Mutational analysis of a minibinder against a Thermofilum SWIM-type domain-containing protein

The target is a SWIM-type domain-containing protein from Thermofilum.

Target sequence: MQTRDPRENRAIKAVLEKRVKKVKVKTGSGETYFFIVEGSQKEKFYLVIPGLYCSCPDFLFSVRFRKRKEKCYHMMAVDIALKEGKYEEIEMDKDTFLSRIVNTLLGKAPGGSKGRRK

Starting binder sequence: QSFEEDAKIFAKMLKQLGMTAKDFAKFLKEKYGLDEENKPDKDGTWELIQDPNDPNKWILRFTDKNGVERFSEPSTNLAYLYGLAAILKLLQQ

In silico complex, binder last:
């Protein structure tokens, strides 16, 4: 049995499930584009900058902090999607995009987090 | 290996959206109720500490230069805690 990197299998699955999105974000005077990967829970919205960054916990701990690997599976999924042209294109306004990214960064933080960061 | 590099990448995303730090602070106030008044000084410190009641959970401790400590709820979600720390650090700029 060949070695299997679980991240590679998860990355392929994410591409096949159409979770890799190229998001056109309308700004007041124009538009810009970001790649995201939806989590297996569809409300999760991970920002991916190809070759540089993912907003997911695995990137933070395994790539940046522990330096145990070069990429999380989300970054691998975007690499595959770009190489094969297999990503969905969607459009959203700036406030919606930011809310999805920030909500994911903050997770399902308890509602009491407001005003308690002093 | 600080998490400051990731905060810079996030700030770069904001700039790509045409947003200043003030625009982002306004967004956070309006959407999340985060008030930039009463913020710690720009050199506030933070760390993650293990929850003494649950070894699988962590707590963000944020300390301003006056020694006032603020604590998150315990969480297994480290992305949330680092996102919170990054947002707090951006708000001190």
């Amino acid at each position: 049995m060949q070695t299997r990197d679980p991240r590679e299998n998860r990355a392929i699955k994410a591409v096949l499930e159409k979770r890799v999105k190229k998001v056109k974000v309308k700004t007041g005077s124009g538009e810009t584009y970001f790649f995201i990967v939806e989590g297996s829970q569809k409300e999760k919205f991970y920002l991916v900058i190809p070759g540089l960054y993912c907003s997911c916990p695995d990137f933070l701990f395994s790539v940046r902090f522990r330096k145990r690997k070069e990429k999380c599976y989300h970054m691998m999924a975007v690499d595959i999607a770009l190489k094969e042209g297999k990503y969905e294109e969607i459009e959203m306004d700036k406030d919606t995009f930011l809310s999805r990214i920030v909500n994911t960064l903050l997770g399902k933080a308890p509602g009491g987090s407001k005003g308690r960061r002093k | 290996q600080s998490f400051e590099e990731d905060a810079k990448i996030f700030a770069k995303m904001l700039k790509q959206l045409g947003m200043t730090a003030k625009d982002f602070a306004k967004f956070l106030k309006e959407k999340y109720g985060l008030d930039e008044e009463n913020k710690p000084d720009k050199d506030g410190t933070w760390e993650l500490i293990q929850d003494p009641n649950d070894p699988n959970k962590w707590i963000l401790r944020f300390t301003d230069k006056n020694g006032v400590e603020r604590f998150s709820e315990p969480s297994t979600n480290l992305a949330y805690l680092y996102g919170l720390a990054a947002i707090l650090k951006l708000l001190q700029q």

All structures and binding effects here are computed predictions that await experimental testing.

The first design introduces Leu17Trp into helix 1 of the binder. Next to the reference (the best design so far, initially the starting sequence), it is predicted to bind far worse. Leu17 packs against target Val25, Phe34, Lys94 and Leu98, whereas the variant cannot be placed reliably. The indole ring is probably too bulky for this largely hydrophobic site.

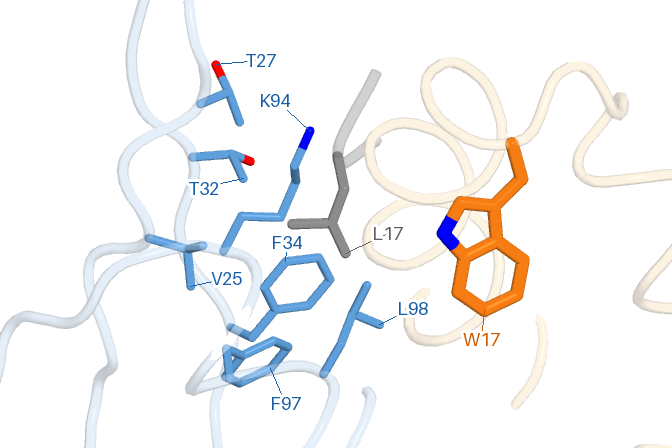
Leu17Trp laid onto the earlier pose, with the old side chain gray, the new one orange and target residues, including Val25, Phe34, Lys94 and Leu98, blue. These views use one predicted model apiece and draw its polar contacts as dashes; the text counts only contacts that most of the models share.

In terms of predicted binding, Gln16Val, also in helix 1, is a step backward from the reference. Gln16 rests against target Thr32 and Phe34 and hydrogen bonds to Thr32 and the Tyr33 backbone. With valine the pose becomes uncertain, plausibly because its short, nonpolar side chain can form neither bond.

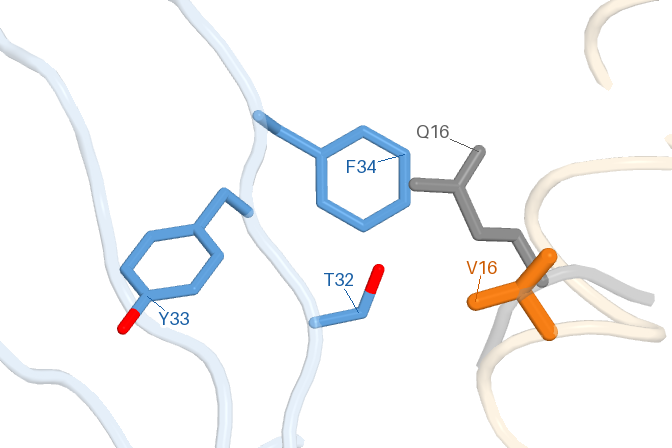
Gln16Val beside target Thr32, Tyr33 and Phe34.

Tyr32Glu/Glu73Arg is flagged for a predicted loss of affinity. Binder Tyr32, in helix 2, contacts target Val102, Asn103 and Leu106 and hydrogen bonds to Asn103 and the Ser99 backbone, while loop residue Glu73 has no stable target contact. The variant yields no dependable pose. A carboxylate may suit this partly hydrophobic surface poorly, but the two mutations' effects cannot be separated.

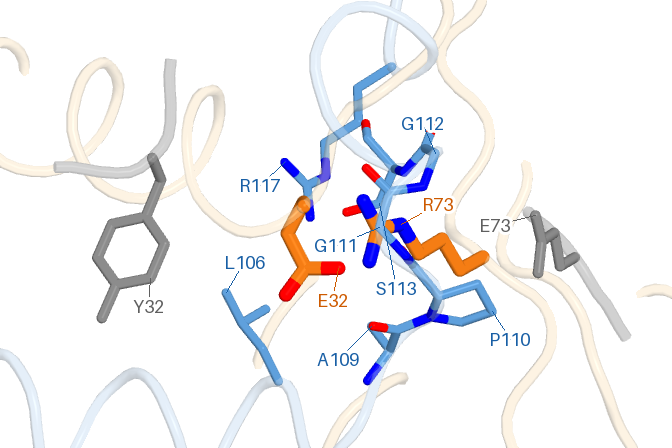
Tyr32Glu/Glu73Arg laid onto the earlier pose, with target residues including Leu106, Ala109 and Arg117.

Next to the reference, the Arg70Lys variant is predicted to bind the target better. Neither side chain at this strand 3 position engages the target consistently, and elsewhere binder Phe3 loses contact with target Phe65, so the contacts do not explain the gain. This design becomes the reference.

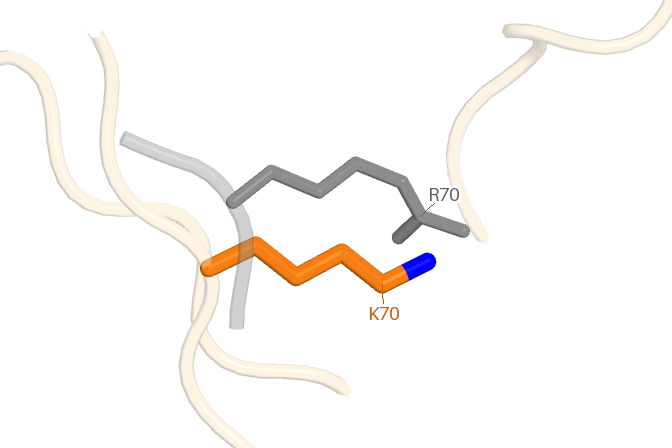
Arg70Lys, with the old binder laid onto the new pose and no target residue close enough to draw.

In terms of modelled binding, the loop mutation Asn38Arg is a setback and is not kept. Neither residue holds a target contact, but the pose shifts. Binder Phe3 and Phe27 gain contacts with target Phe65 and Asp95, respectively, while Glu5 loses its salt bridge to target Arg64 and Leu78 leaves target Phe61.

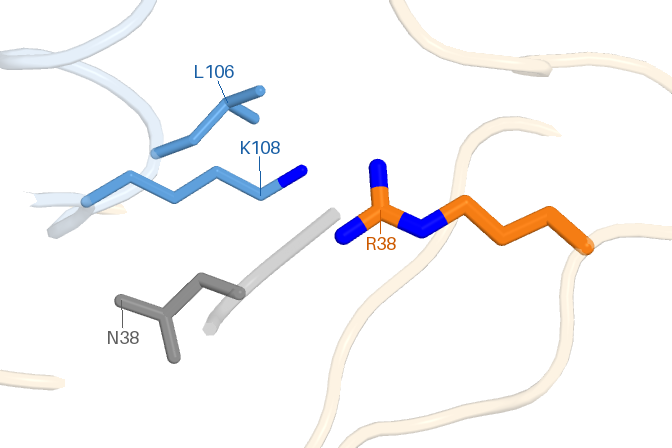
Asn38Arg near target Leu106 and Lys108, with the old binder laid onto the new pose.

Leu48Tyr, in strand 1, registers as making little difference to predicted affinity. Leucine packs against target Phe65, whereas tyrosine only grazes it and Leu60. Binder Tyr82 and Ile87 also lose their respective contacts with target Phe65 and Leu106. These losses appear tolerable, and the reference stands.

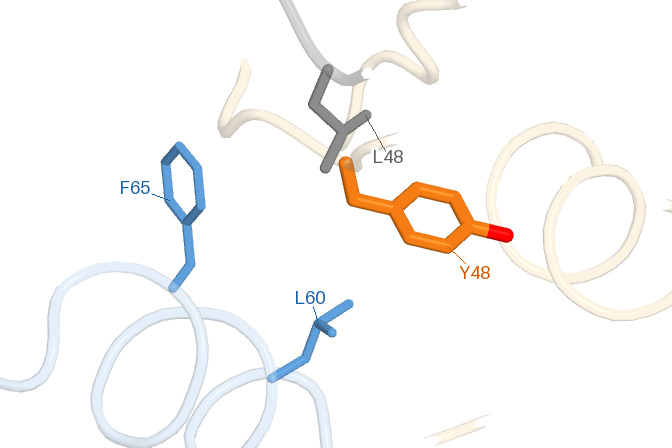
Leu48Tyr beside target Leu60 and Phe65.

Compared with the reference, the Gly33Asn/Ala79Val variant is expected to bind about equally well. Binder loop position 33 has no lasting target contact in either form. In helix 3, Ala79 touches target Pro57, and the larger valine also reaches Leu60 and Phe61. The added packing brings no evident net benefit, and neither mutation is retained.

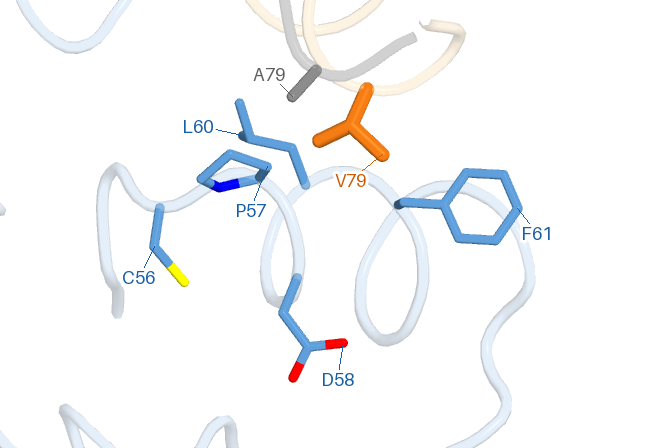
Ala79Val with target residues including Pro57, Leu60 and Phe61.

In terms of predicted binding, Ser72Thr is a large improvement. Neither residue at this loop position contacts the target steadily. Elsewhere, binder Ala79 gains packing with target Phe61, and Asp6 loses packing with target Tyr53 and Arg64. The branched threonine may restrict the loop favorably, although the contacts offer no clear explanation. Thr72 joins Lys70 in the reference.

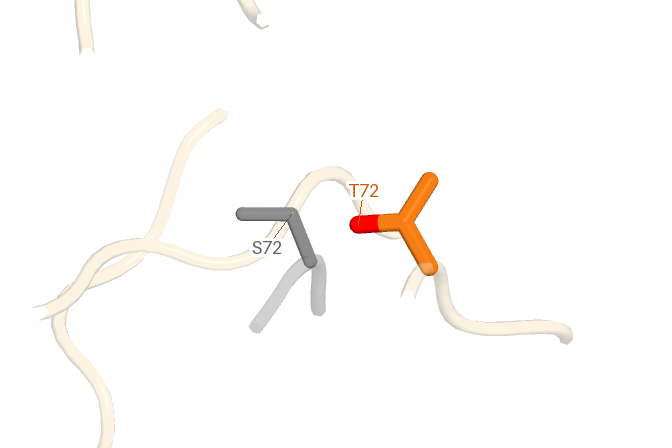
Ser72Thr, with no target residue close enough to draw.

Leu78Lys, in helix 3, is flagged for a drop in computed affinity and is discarded. Both side chains lie against target Phe61, and binder Asp6 regains contact with target Tyr53. A flexible, charged lysine is probably a poorer partner than leucine for the Phe61 ring.

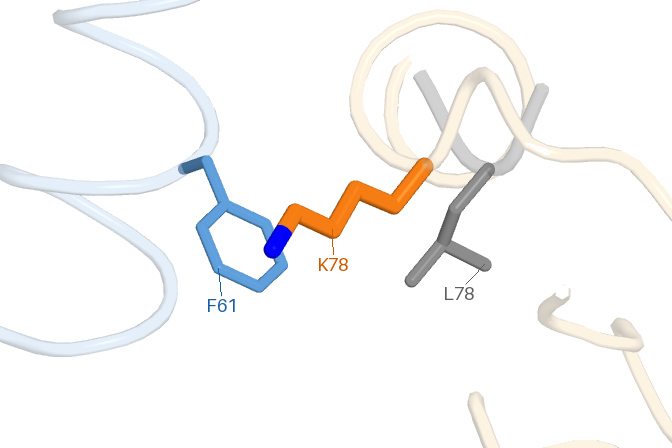
Leu78Lys beside target Phe61.

Next to the current reference, a design that again introduces Asn38Arg is predicted to bind far worse, so Asn38 stays. The position still lacks a stable target contact, and the pose again shifts. Binder Asp6 gains packing with target Tyr53 and Arg64, and Met13 with target Leu47, which does not account for the loss. The shift in both backgrounds suggests an indirect effect on how the binder sits.

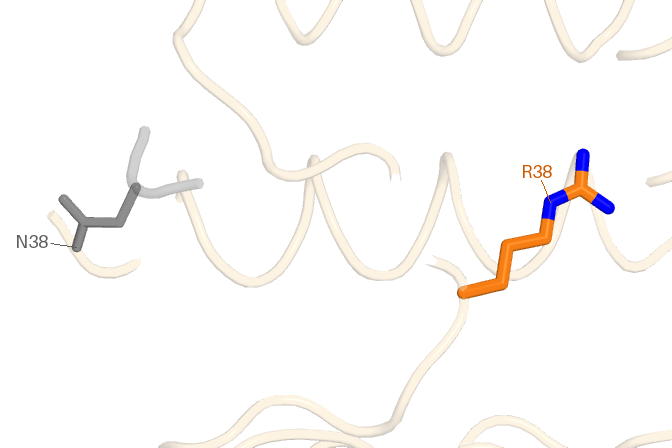
Asn38Arg, with the old binder laid onto the new pose and no target residue within drawing range.

For modelled binding, Met19Leu is a large step backward and is rejected. Met19, in the loop after helix 1, lies against target Lys94 and Leu98; leucine meets Phe97 instead, in a shifted pose. Binder Leu17 loses target Lys94, Ala79 loses target Phe61, and Tyr32 loses a hydrogen bond to target Asn103. The site seems to need methionine's reach and flexibility as well as its hydrophobicity.

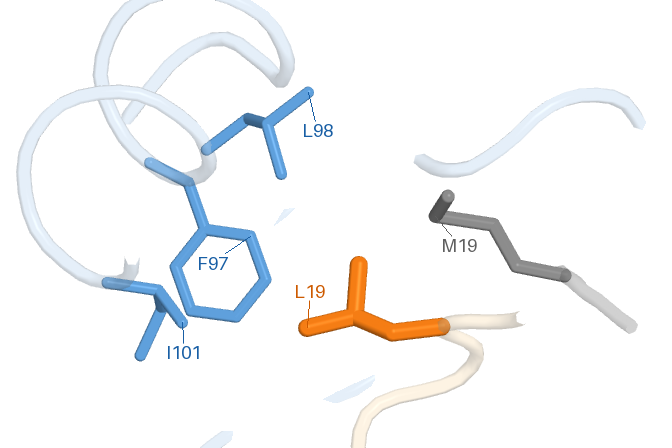
Met19Leu near target Phe97, Leu98 and Ile101, with the old binder laid onto the new pose.

Met13Trp/Phe24Arg registers a large predicted loss of affinity and is not kept. Met13 in helix 1 contacts target Phe34, and Phe24 in helix 2 contacts target Val102. The variant has no well-defined placement on the target. Excess bulk at position 13, a charge at hydrophobic position 24, or both could be responsible.

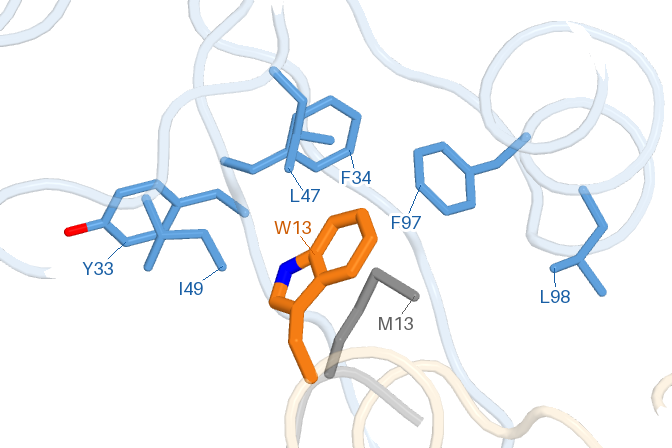
Met13Trp with target residues including Phe34, Leu47, Phe97 and Leu98.

Relative to the reference, the Tyr32Val/Gly83Asn variant is predicted to bind better. Valine gives up the tyrosine's hydrogen bonds to target Ser99 and Asn103 and keeps only the Val102 contact. In helix 3, Gly83 scarcely reaches target Leu106, whereas asparagine packs against Leu105 and hydrogen bonds to its backbone. Binder Met13 and Leu28 gain target Leu98 and Val102, respectively, while Ala79 leaves target Pro57. The new bond and packing may outweigh the losses, though neither mutation can be credited alone. Both are carried forward.

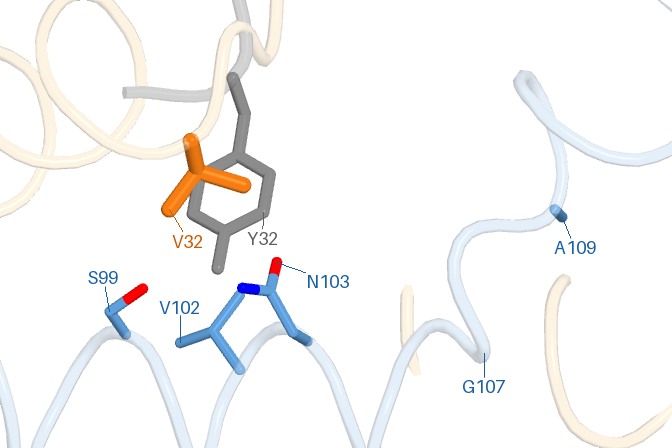
Tyr32Val with target residues including Ser99, Val102 and Asn103.

In terms of computed binding, Leu14Phe in helix 1 falls short of the reference and is dropped. Leucine only brushes target Leu98, and phenylalanine makes no persistent target contact, although binder Ala79 recovers target Pro57. The larger ring may disturb the binder's own packing.

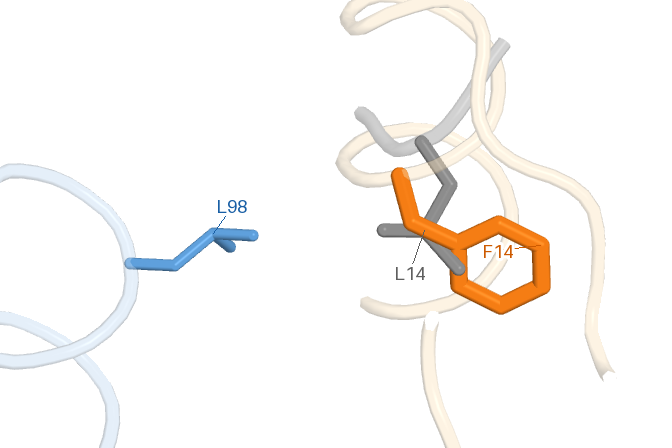
Leu14Phe beside target Leu98.

Val32Tyr/Asn83Gln comes out as roughly neutral for predicted affinity, leaving the reference unchanged. The restored tyrosine contacts target Lys108 and Ala109 as well as Val102, without its earlier hydrogen bonds. Gln83 still touches target Leu105 but lacks the backbone bond. Binder Ser2 and Asp6 gain target Arg64 and Tyr53, respectively, and Met13 loses target Leu98. These changes may offset one another.

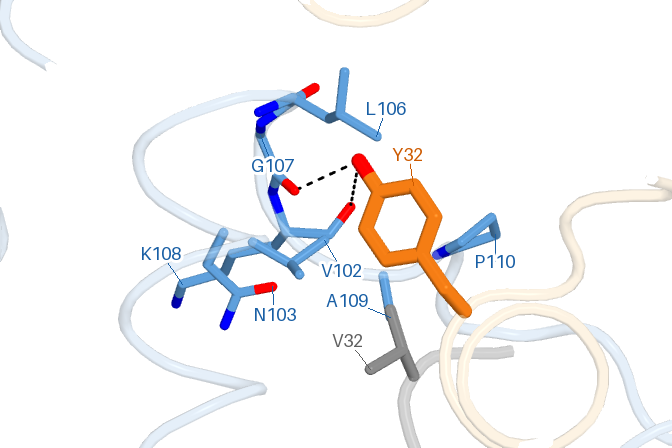
Val32Tyr with target residues including Val102, Lys108 and Ala109.

Next to the reference, the Val32Ser variant is expected to bind about equally well, and valine stays. Serine makes only glancing contact with target Val102, and binder Met13 again loses target Leu98. With Asn83 present, packing from position 32 appears to matter little.

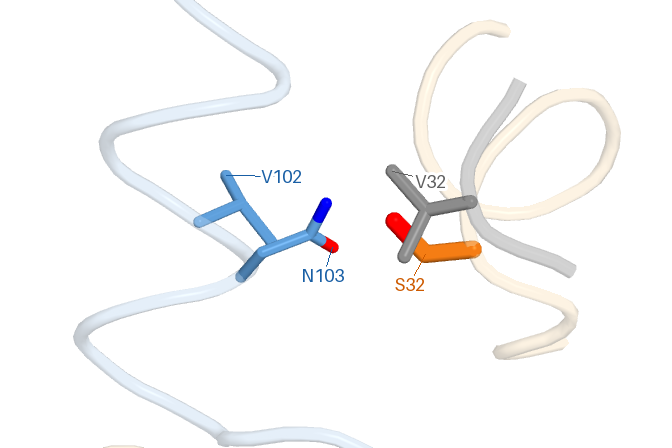
Val32Ser beside target Val102 and Asn103.

The best design overall is Tyr32Val/Arg70Lys/Ser72Thr/Gly83Asn, which has a confidently modelled interface and is predicted to bind far better than the starting binder.

Final binder sequence: QSFEEDAKIFAKMLKQLGMTAKDFAKFLKEKVGLDEENKPDKDGTWELIQDPNDPNKWILRFTDKNGVEKFTEPSTNLAYLYNLAAILKLLQQ

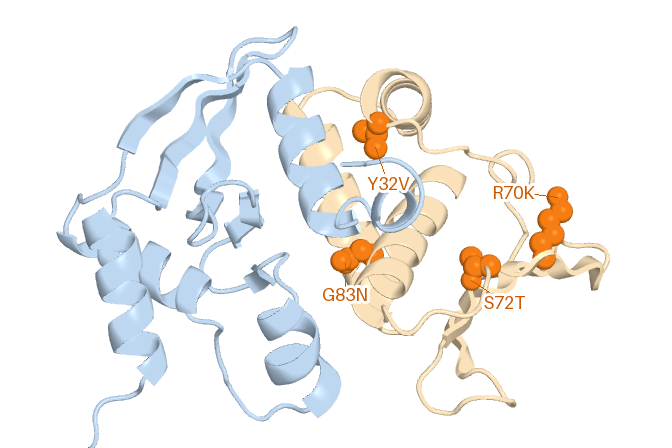
The whole final complex, with the target pale blue, the binder pale orange and side chains that differ from the start as orange spheres.

For this target, the predictions favor a broad hydrophobic face with closely fitted side chains. Binder Met13, Leu17 and Met19 cover the target patch around Phe34, Lys94 and Leu98, with leucine preferred over tryptophan at 17 and methionine over leucine at 19. Binder Phe10, Phe24, Phe27, Leu28, Tyr80 and Ile87 supply aromatic and aliphatic packing along the target helix from Leu98 to Leu106, while Leu78, Ala79 and Tyr82 cover target Leu60, Phe61 and Phe65. Polar contacts complete the interface: the binder's Gln16 and Asn83 amides hydrogen bond to the target backbone, and its acidic Glu5 and Asp6 pair with target Arg64. Alongside Asn83, binder position 32 can be small.

Away from the contacts, the predictions favor Lys70 and especially Thr72 in the binder. They disfavor valine at 16, lysine at 78, phenylalanine at 14 and arginine at 38, as well as Tyr32Glu/Glu73Arg and Met13Trp/Phe24Arg, each of which puts a charge at a position that packs against target Val102.